Design review: a nanobody against the antitoxin HicB

The site on HicB from Rothia dentocariosa posed a mixed chemical problem: nonpolar helical surface lay beside exposed backbone, with acidic side chains at the edges. A binder had to cover the greasy part while finding partners for the polar groups around it. All structures and binding effects described here were predicted by computation, and none was measured.

Target sequence: MSIPREELYTYRVEWSEEDQEFVGTVAEFPSLSCLADSSLDALSGIQQVVLQAIGILGEEGKPVPEPYRLRQEPPTHSQDRFFGW

Starting nanobody: QVQLQESGGGLVQAGGSLRLSCAASGSIRRINIMGWYRQAPGKQRELVAHSFRGGDTDYADSVKGRFTISRDNAKNTVYLQMNSLKPEDTAVYYCNALVNLSGGNVERYWGQGTQVTVSS

In silico complex, binder last:
């Protein structure tokens, strides 16, 4: 069973006092978010946003961020990079 | 359901300016991405600009420095200020939005398009 690429991204769900809703975010796409009445729906929503954003990047011929958990590191040092959105 | 309505298109002389607007209406929780695409006859639809709710923007190379996208989240409206227009900008301009609906559902919507014609 293969795992869809978008499920390998680092997602976070928090309560937003300002919005009075749960907010879903994703580390690899700092500009994206999704609000929902429940934490489960916020998580589902942000994953759907990411899937659509990947499609949009593909239409533009732009690179899609690699999930942090899949990035290769040399044995003697590590390097983390964020795709700036 | 959600509807996108474009306005502001028309005929303009080369070197002129136009401002497009797109208002989203319906059962909307949040709009993540709003933007503009265009399609000239016989060509594939191409990105013009999009605005992310977090404030980031992106532009096609052909319009950088001439077009400015902005949005009003309270009105669920996106704008495209088009300056220094060229005949090559002639196309139908479509609004697009990635909309956060109830229940965690997310859908992409398109407007009907507005014609922009730039004469030499």
């Amino acid at each position: 069973m293969s795992i869809p690429r978008e499920e390998l991204y680092t997602y976070r769900v928090e309560w937003s006092e300002e919005d009075q809703e749960f907010v879903g975010t994703v580390a690899e796409f700092p500009s994206l978010s999704c609000l929902a009445d429940s934490s489960l729906d916020a998580l589902s929503g942000i994953q759907q946003v990411v899937l659509q954003a990947i499609g949009i990047l593909g239409e533009e011929g732009k690179p899609v961020p690699e999930p942090y958990r899949l990035r290769q590191e040399p044995p003697t040092h590590s390097q983390d990079r964020f795709f700036g959105w | 359901q959600v509807q996108l309505q474009e306005s502001g298109g028309g005929l303009v002389q080369a070197g002129g300016s136009l401002r497009l607007s797109c208002a989203a209406s319906g059962s909307i929780r949040r709009i993540n991405i709003m933007g503009w695409y265009r399609q000239a006859p016989g060509k594939q639809r191409e990105l013009v600009a999009h605005s992310f709710r977090g404030g980031d923007t992106d532009y096609a190379d052909s319009v950088k420095g001439r077009f400015t996208i902005s949005r009003d989240n309270a009105k669920n409206t996106v704008y495209l200020q088009m300056n220094s227009l060229k005949p090559e900008d002639t196309a139908v301009y479509y609004c697009n939005a990635l909309v956060n609906l109830s229940g965690g559902n997310v859908e992409r919507y398109w407007g009907q398009g507005t014609q922009v014609t730039v004469s030499s």

Numbering runs sequentially along each chain, without an antibody scheme. Residues belong to the nanobody unless marked as the target's. Each variant was made from the baseline, the best design up to that point.

1. L98K, G104L and N105S in CDR3 gave a variant expected to be a far weaker binder, with no reliable pose. L98 had rested against target V49 and Q52, and the G104 backbone had hydrogen-bonded to target Q48, which N105 only grazed. Burying a charge or losing glycine's flexibility could have been responsible.

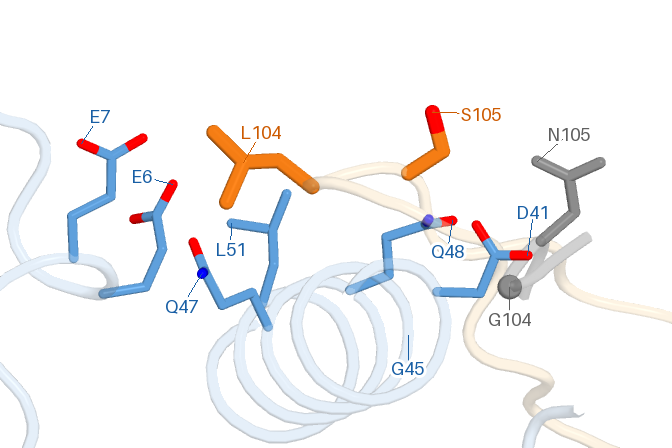
G104L and N105S overlaid on the baseline pose near target G45 and Q48, with old side chains gray, new ones orange and target residues blue. Here and below, any dashes link polar atoms that lie close in one sampled model; the description keeps to bonds found in a majority of the models.

2. With L98V and R108K, the CDR3 variant was expected to be a stronger binder and became the baseline. Valine kept target Q52 but left V49, while lysine gave up arginine's packing on target I56 and salt bridge to target E59. New contacts elsewhere, including F52 against target A53, suggested that a slight reseating outweighed these losses.

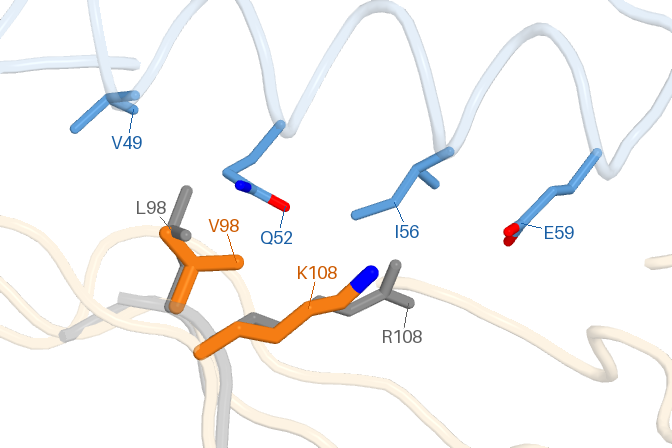
R108K and L98V beside target V49, Q52, I56 and E59.

3. G55Q in CDR2 left the expected binding about the same, and the baseline stood. Glycine had brushed target S31, whereas glutamine found no lasting partner. Neighboring contacts shifted without evident net benefit.

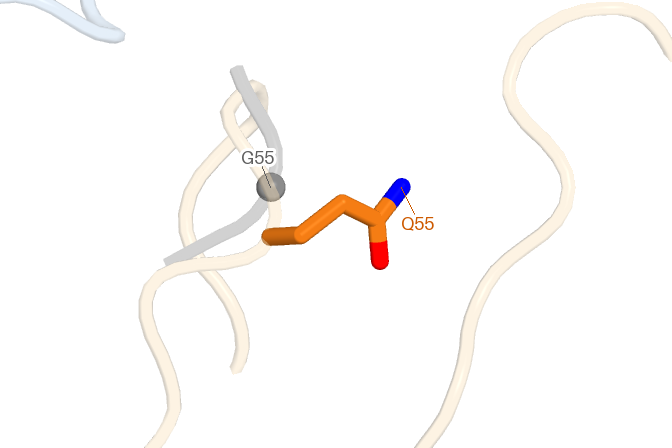
G55Q, with no target residue near enough to draw.

4. Pairing F52Y in CDR2 with L101I in CDR3 was expected to make a weaker binder. Phenylalanine had lain against target S31, L32 and A53, but tyrosine kept only L32, and H50 lost its hydrogen bond to target E60. Neither residue at 101 engaged the target steadily, which cast suspicion on the tyrosine.

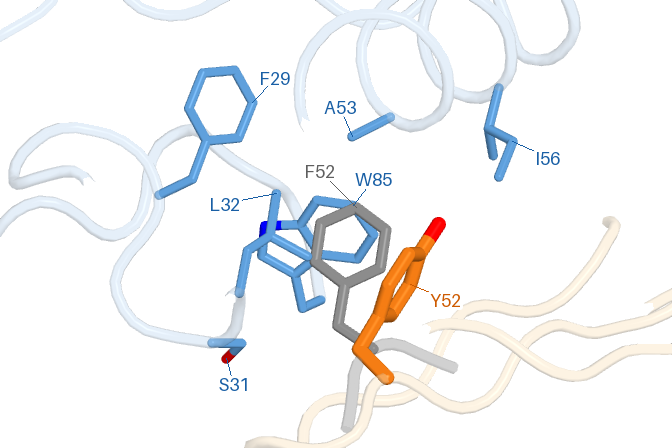
F52Y near target F29, S31, L32 and A53.

5. The variant carrying R30H in CDR1 and L101M was expected to be a weaker binder. Histidine still lay on target L35, but lost arginine's salt bridge to target D19 and hydrogen bond to target S33, probably because it is shorter and mostly neutral. Position 101 remained disengaged, and N100 lost its hydrogen bond to the target L35 backbone.

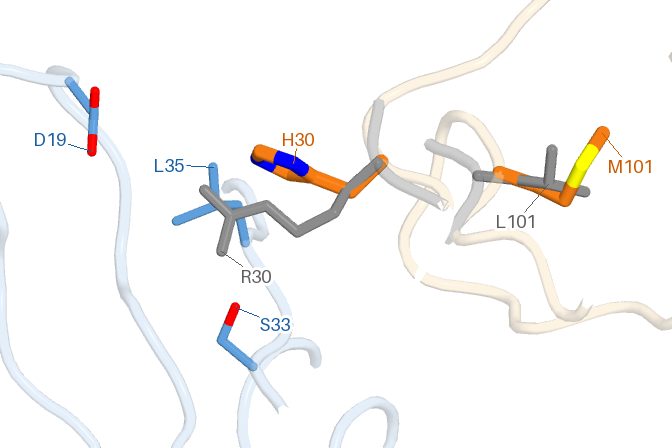
R30H and L101M with target D19, S33 and L35.

6. R29H in CDR1 with N100I in CDR3 was expected to yield a much weaker binder, and the complex could not be modelled confidently. R29 had formed salt bridges with target E21 and D37, while N100 had packed against target C34 and hydrogen-bonded to the target L35 backbone. Either polar loss could have mattered.

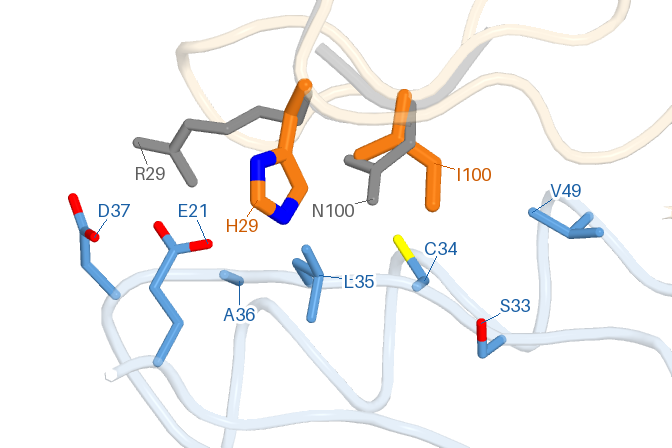
R29H and N100I overlaid on the baseline pose near target E21, C34, L35 and D37.

7. I33D alone, in CDR1, made for a far weaker expected binder with no dependable pose. Isoleucine had nestled among target L32, Q52, A53 and I56. A carboxylate in that largely nonpolar patch would probably shed its water without gaining a compensating partner.

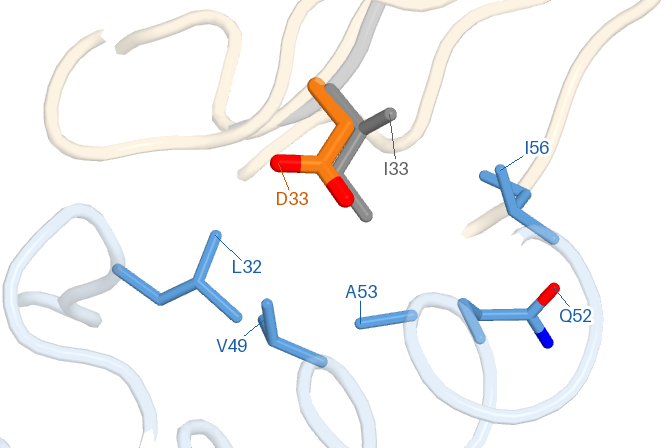
I33D overlaid on the baseline pose among target L32, Q52, A53 and I56.

8. F52Y by itself was expected to be a weaker binder. The ring again left target S31 and A53, and H50 again lost target E60. This replacement was thus enough to do harm without L101I, perhaps because its hydroxyl suited the nonpolar surroundings poorly.

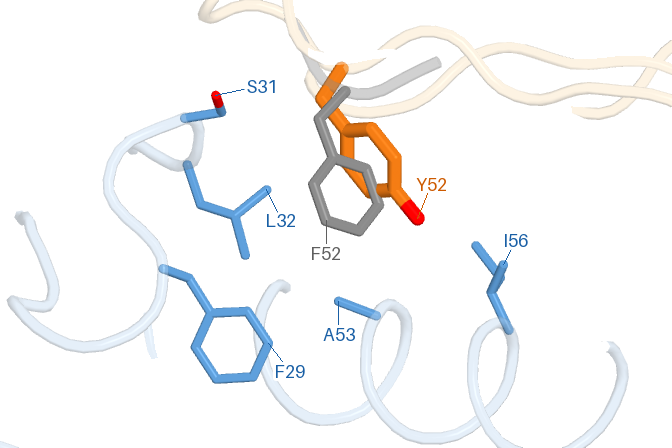
F52Y beside target S31, L32, A53 and I56.

9. Combining D56H in CDR2 with N100M produced what was expected to be a much weaker binder, without a credible pose. D56 had hydrogen-bonded to target S31, and methionine could not reproduce N100's bond to the target backbone. Their separate contributions were unresolved.

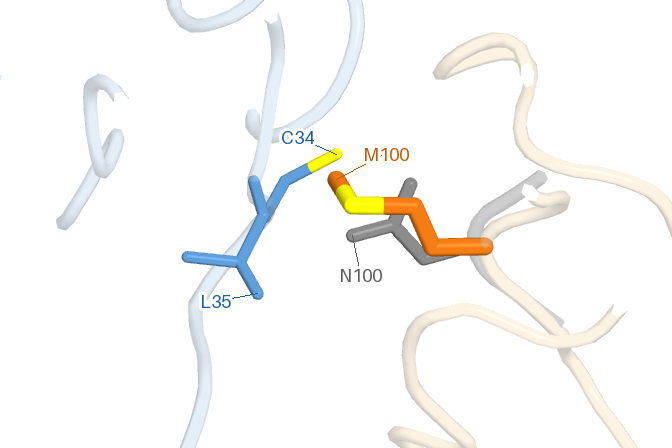
N100M overlaid on the baseline pose by target C34 and L35.

10. F52W, D56E and G103R together were expected to give a stronger binder, and this became the baseline. Tryptophan left target S31, kept L32 and A53, and reached L57. Glutamate preserved the hydrogen bond to target S31, while arginine in CDR3, like glycine before it, only skimmed target D41. Broader nonpolar coverage by the indole was a plausible explanation, although no replacement was isolated.

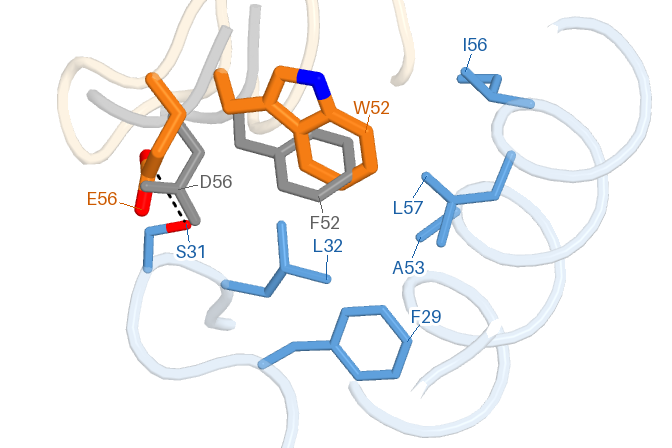
F52W and D56E with target S31, L32, A53 and L57.

11. N100F on its own was expected to be a far weaker binder, and no trustworthy pose emerged. The ring could not hydrogen-bond to the target L35 backbone and may have crowded target C34. Here the damage traced to position 100 alone, consistent with the earlier isoleucine and methionine variants.

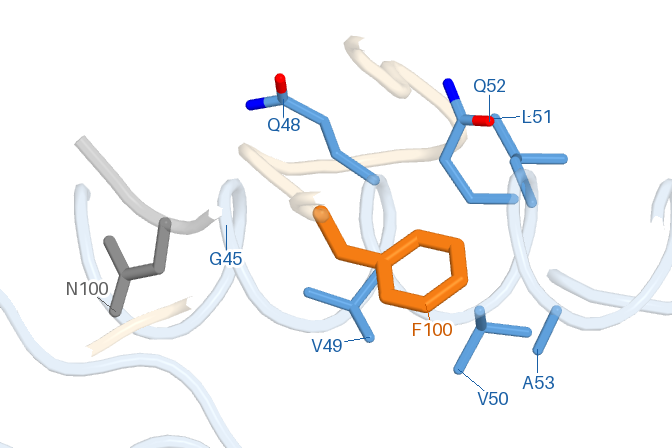
N100F overlaid on the baseline pose near target G45, Q48 and V49.

12. For G54L in CDR2, the expected binding was essentially unchanged, so the baseline was kept. Leucine packed against target S31, which glycine had only grazed, and R53 gained hydrogen bonds to target S31 and S33. H50 meanwhile left target I56, so gains and losses may have cancelled.

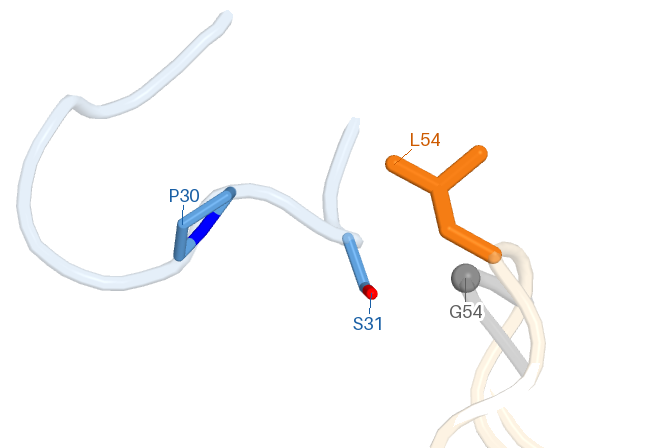
G54L next to target P30 and S31.

13. A much weaker binder was expected from I33V with R103N. Valine lost isoleucine's contact with target A53 and scarcely reached target I56, while R29 and R30 rearranged their salt bridges. Position 103 stayed marginal at target D41. An underfilled patch at 33 was the likelier cause, though removing a positive charge near an acidic target may have contributed.

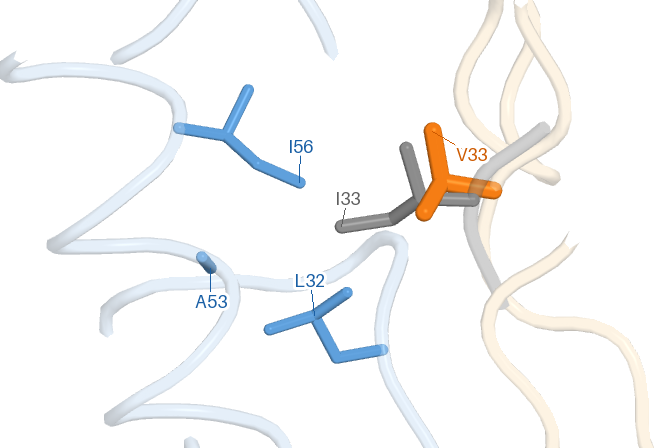
I33V with target L32, A53 and I56.

14. E56D with N100F was expected to be a far weaker binder and had no convincing pose. Aspartate had previously made the same hydrogen bond to target S31 as glutamate. N100F, which removed the link to the target L35 backbone, had already sufficed for such a drop.

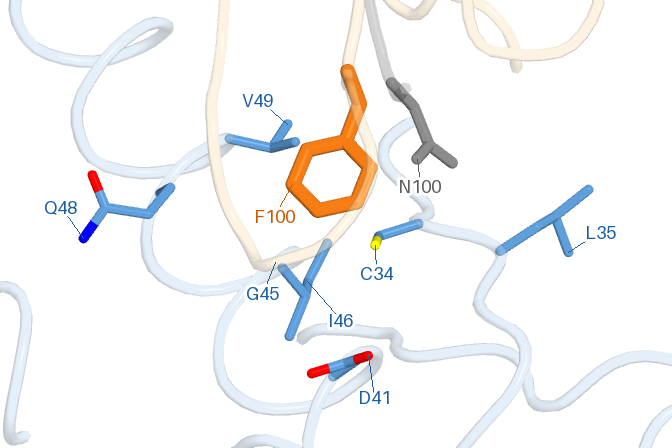
N100F near target C34, L35, Q48 and V49.

15. N32Y in CDR1 led to a much weaker expected binder whose pose was uncertain. Asparagine had fitted against target L32 and V49 while hydrogen-bonding to the target S33 backbone. Tyrosine was probably too large to keep that arrangement.

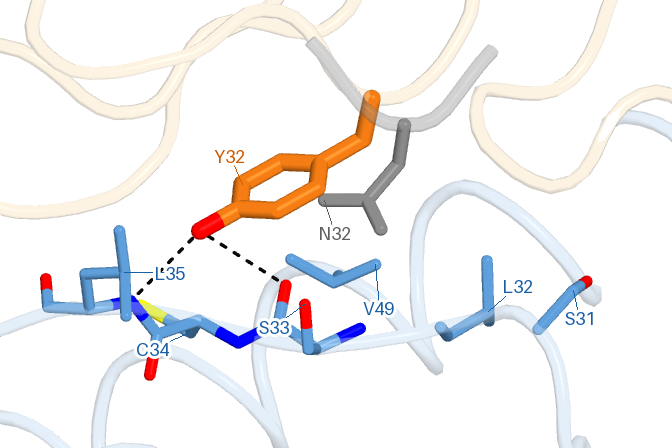
N32Y overlaid on the baseline pose near target L32, S33 and V49.

16. K108R was expected to make a stronger binder and was carried forward. Lysine had made only glancing contact with target Q52, I56 and E59. Arginine restored the packing on target I56 and the salt bridge to target E59, probably through its longer reach and flat guanidinium group. In hindsight, the gain in variant 2 more likely came from L98V.

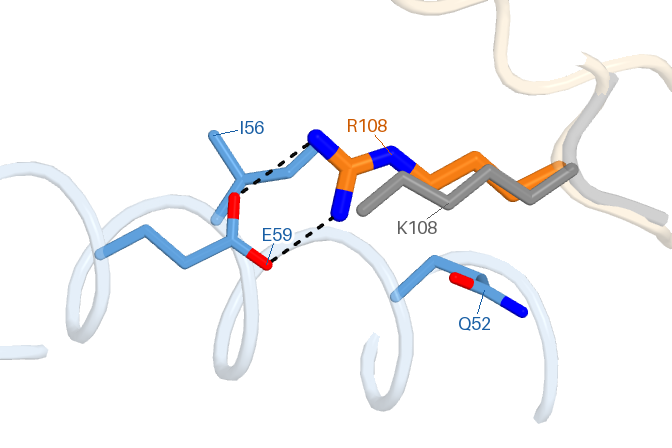
K108R beside target Q52, I56 and E59.

Variant 16 was the best overall, differing from the start by F52W, D56E, L98V and G103R. It had a confidently modelled interface and was expected to be a far stronger binder than the starting nanobody.

Final sequence: QVQLQESGGGLVQAGGSLRLSCAASGSIRRINIMGWYRQAPGKQRELVAHSWRGGETDYADSVKGRFTISRDNAKNTVYLQMNSLKPEDTAVYYCNAVVNLSRGNVERYWGQGTQVTVSS

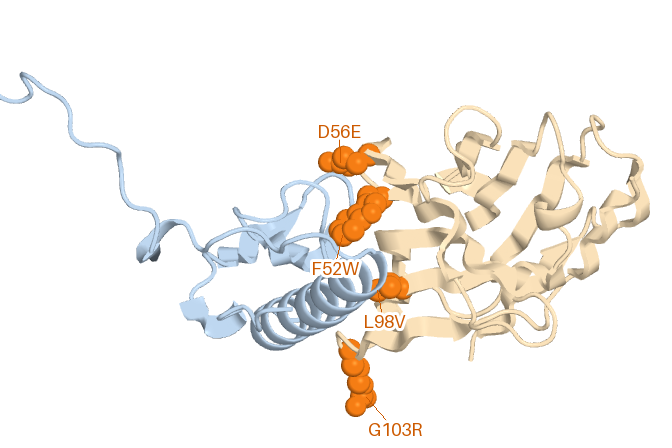
The final complex, with the target pale blue, the nanobody pale orange and side chains changed from the start as orange spheres.

The predictions favored close nonpolar coverage of target L32, A53, I56 and L57 by isoleucine at 33 and tryptophan at 52, with compact valine at 98 against target Q52. They favored small amides at 32 and 100 to meet the backbone of target S33 and L35, and arginines at 29, 30 and 108 for the acidic edges. The best design also retained an acidic side chain at 56 facing target S31, H50 and Y37 bonded to target E60 and E59, and backbone bonds from G104 and V106 to target Q48.

The replacements to avoid, on these predictions, were a charge or probably a smaller side chain at 33, tyrosine at 32 or 52, nonpolar residues at 100, lysine at 108, and probably histidine at 30. Added bulk at 54 or 55 brought no predicted gain.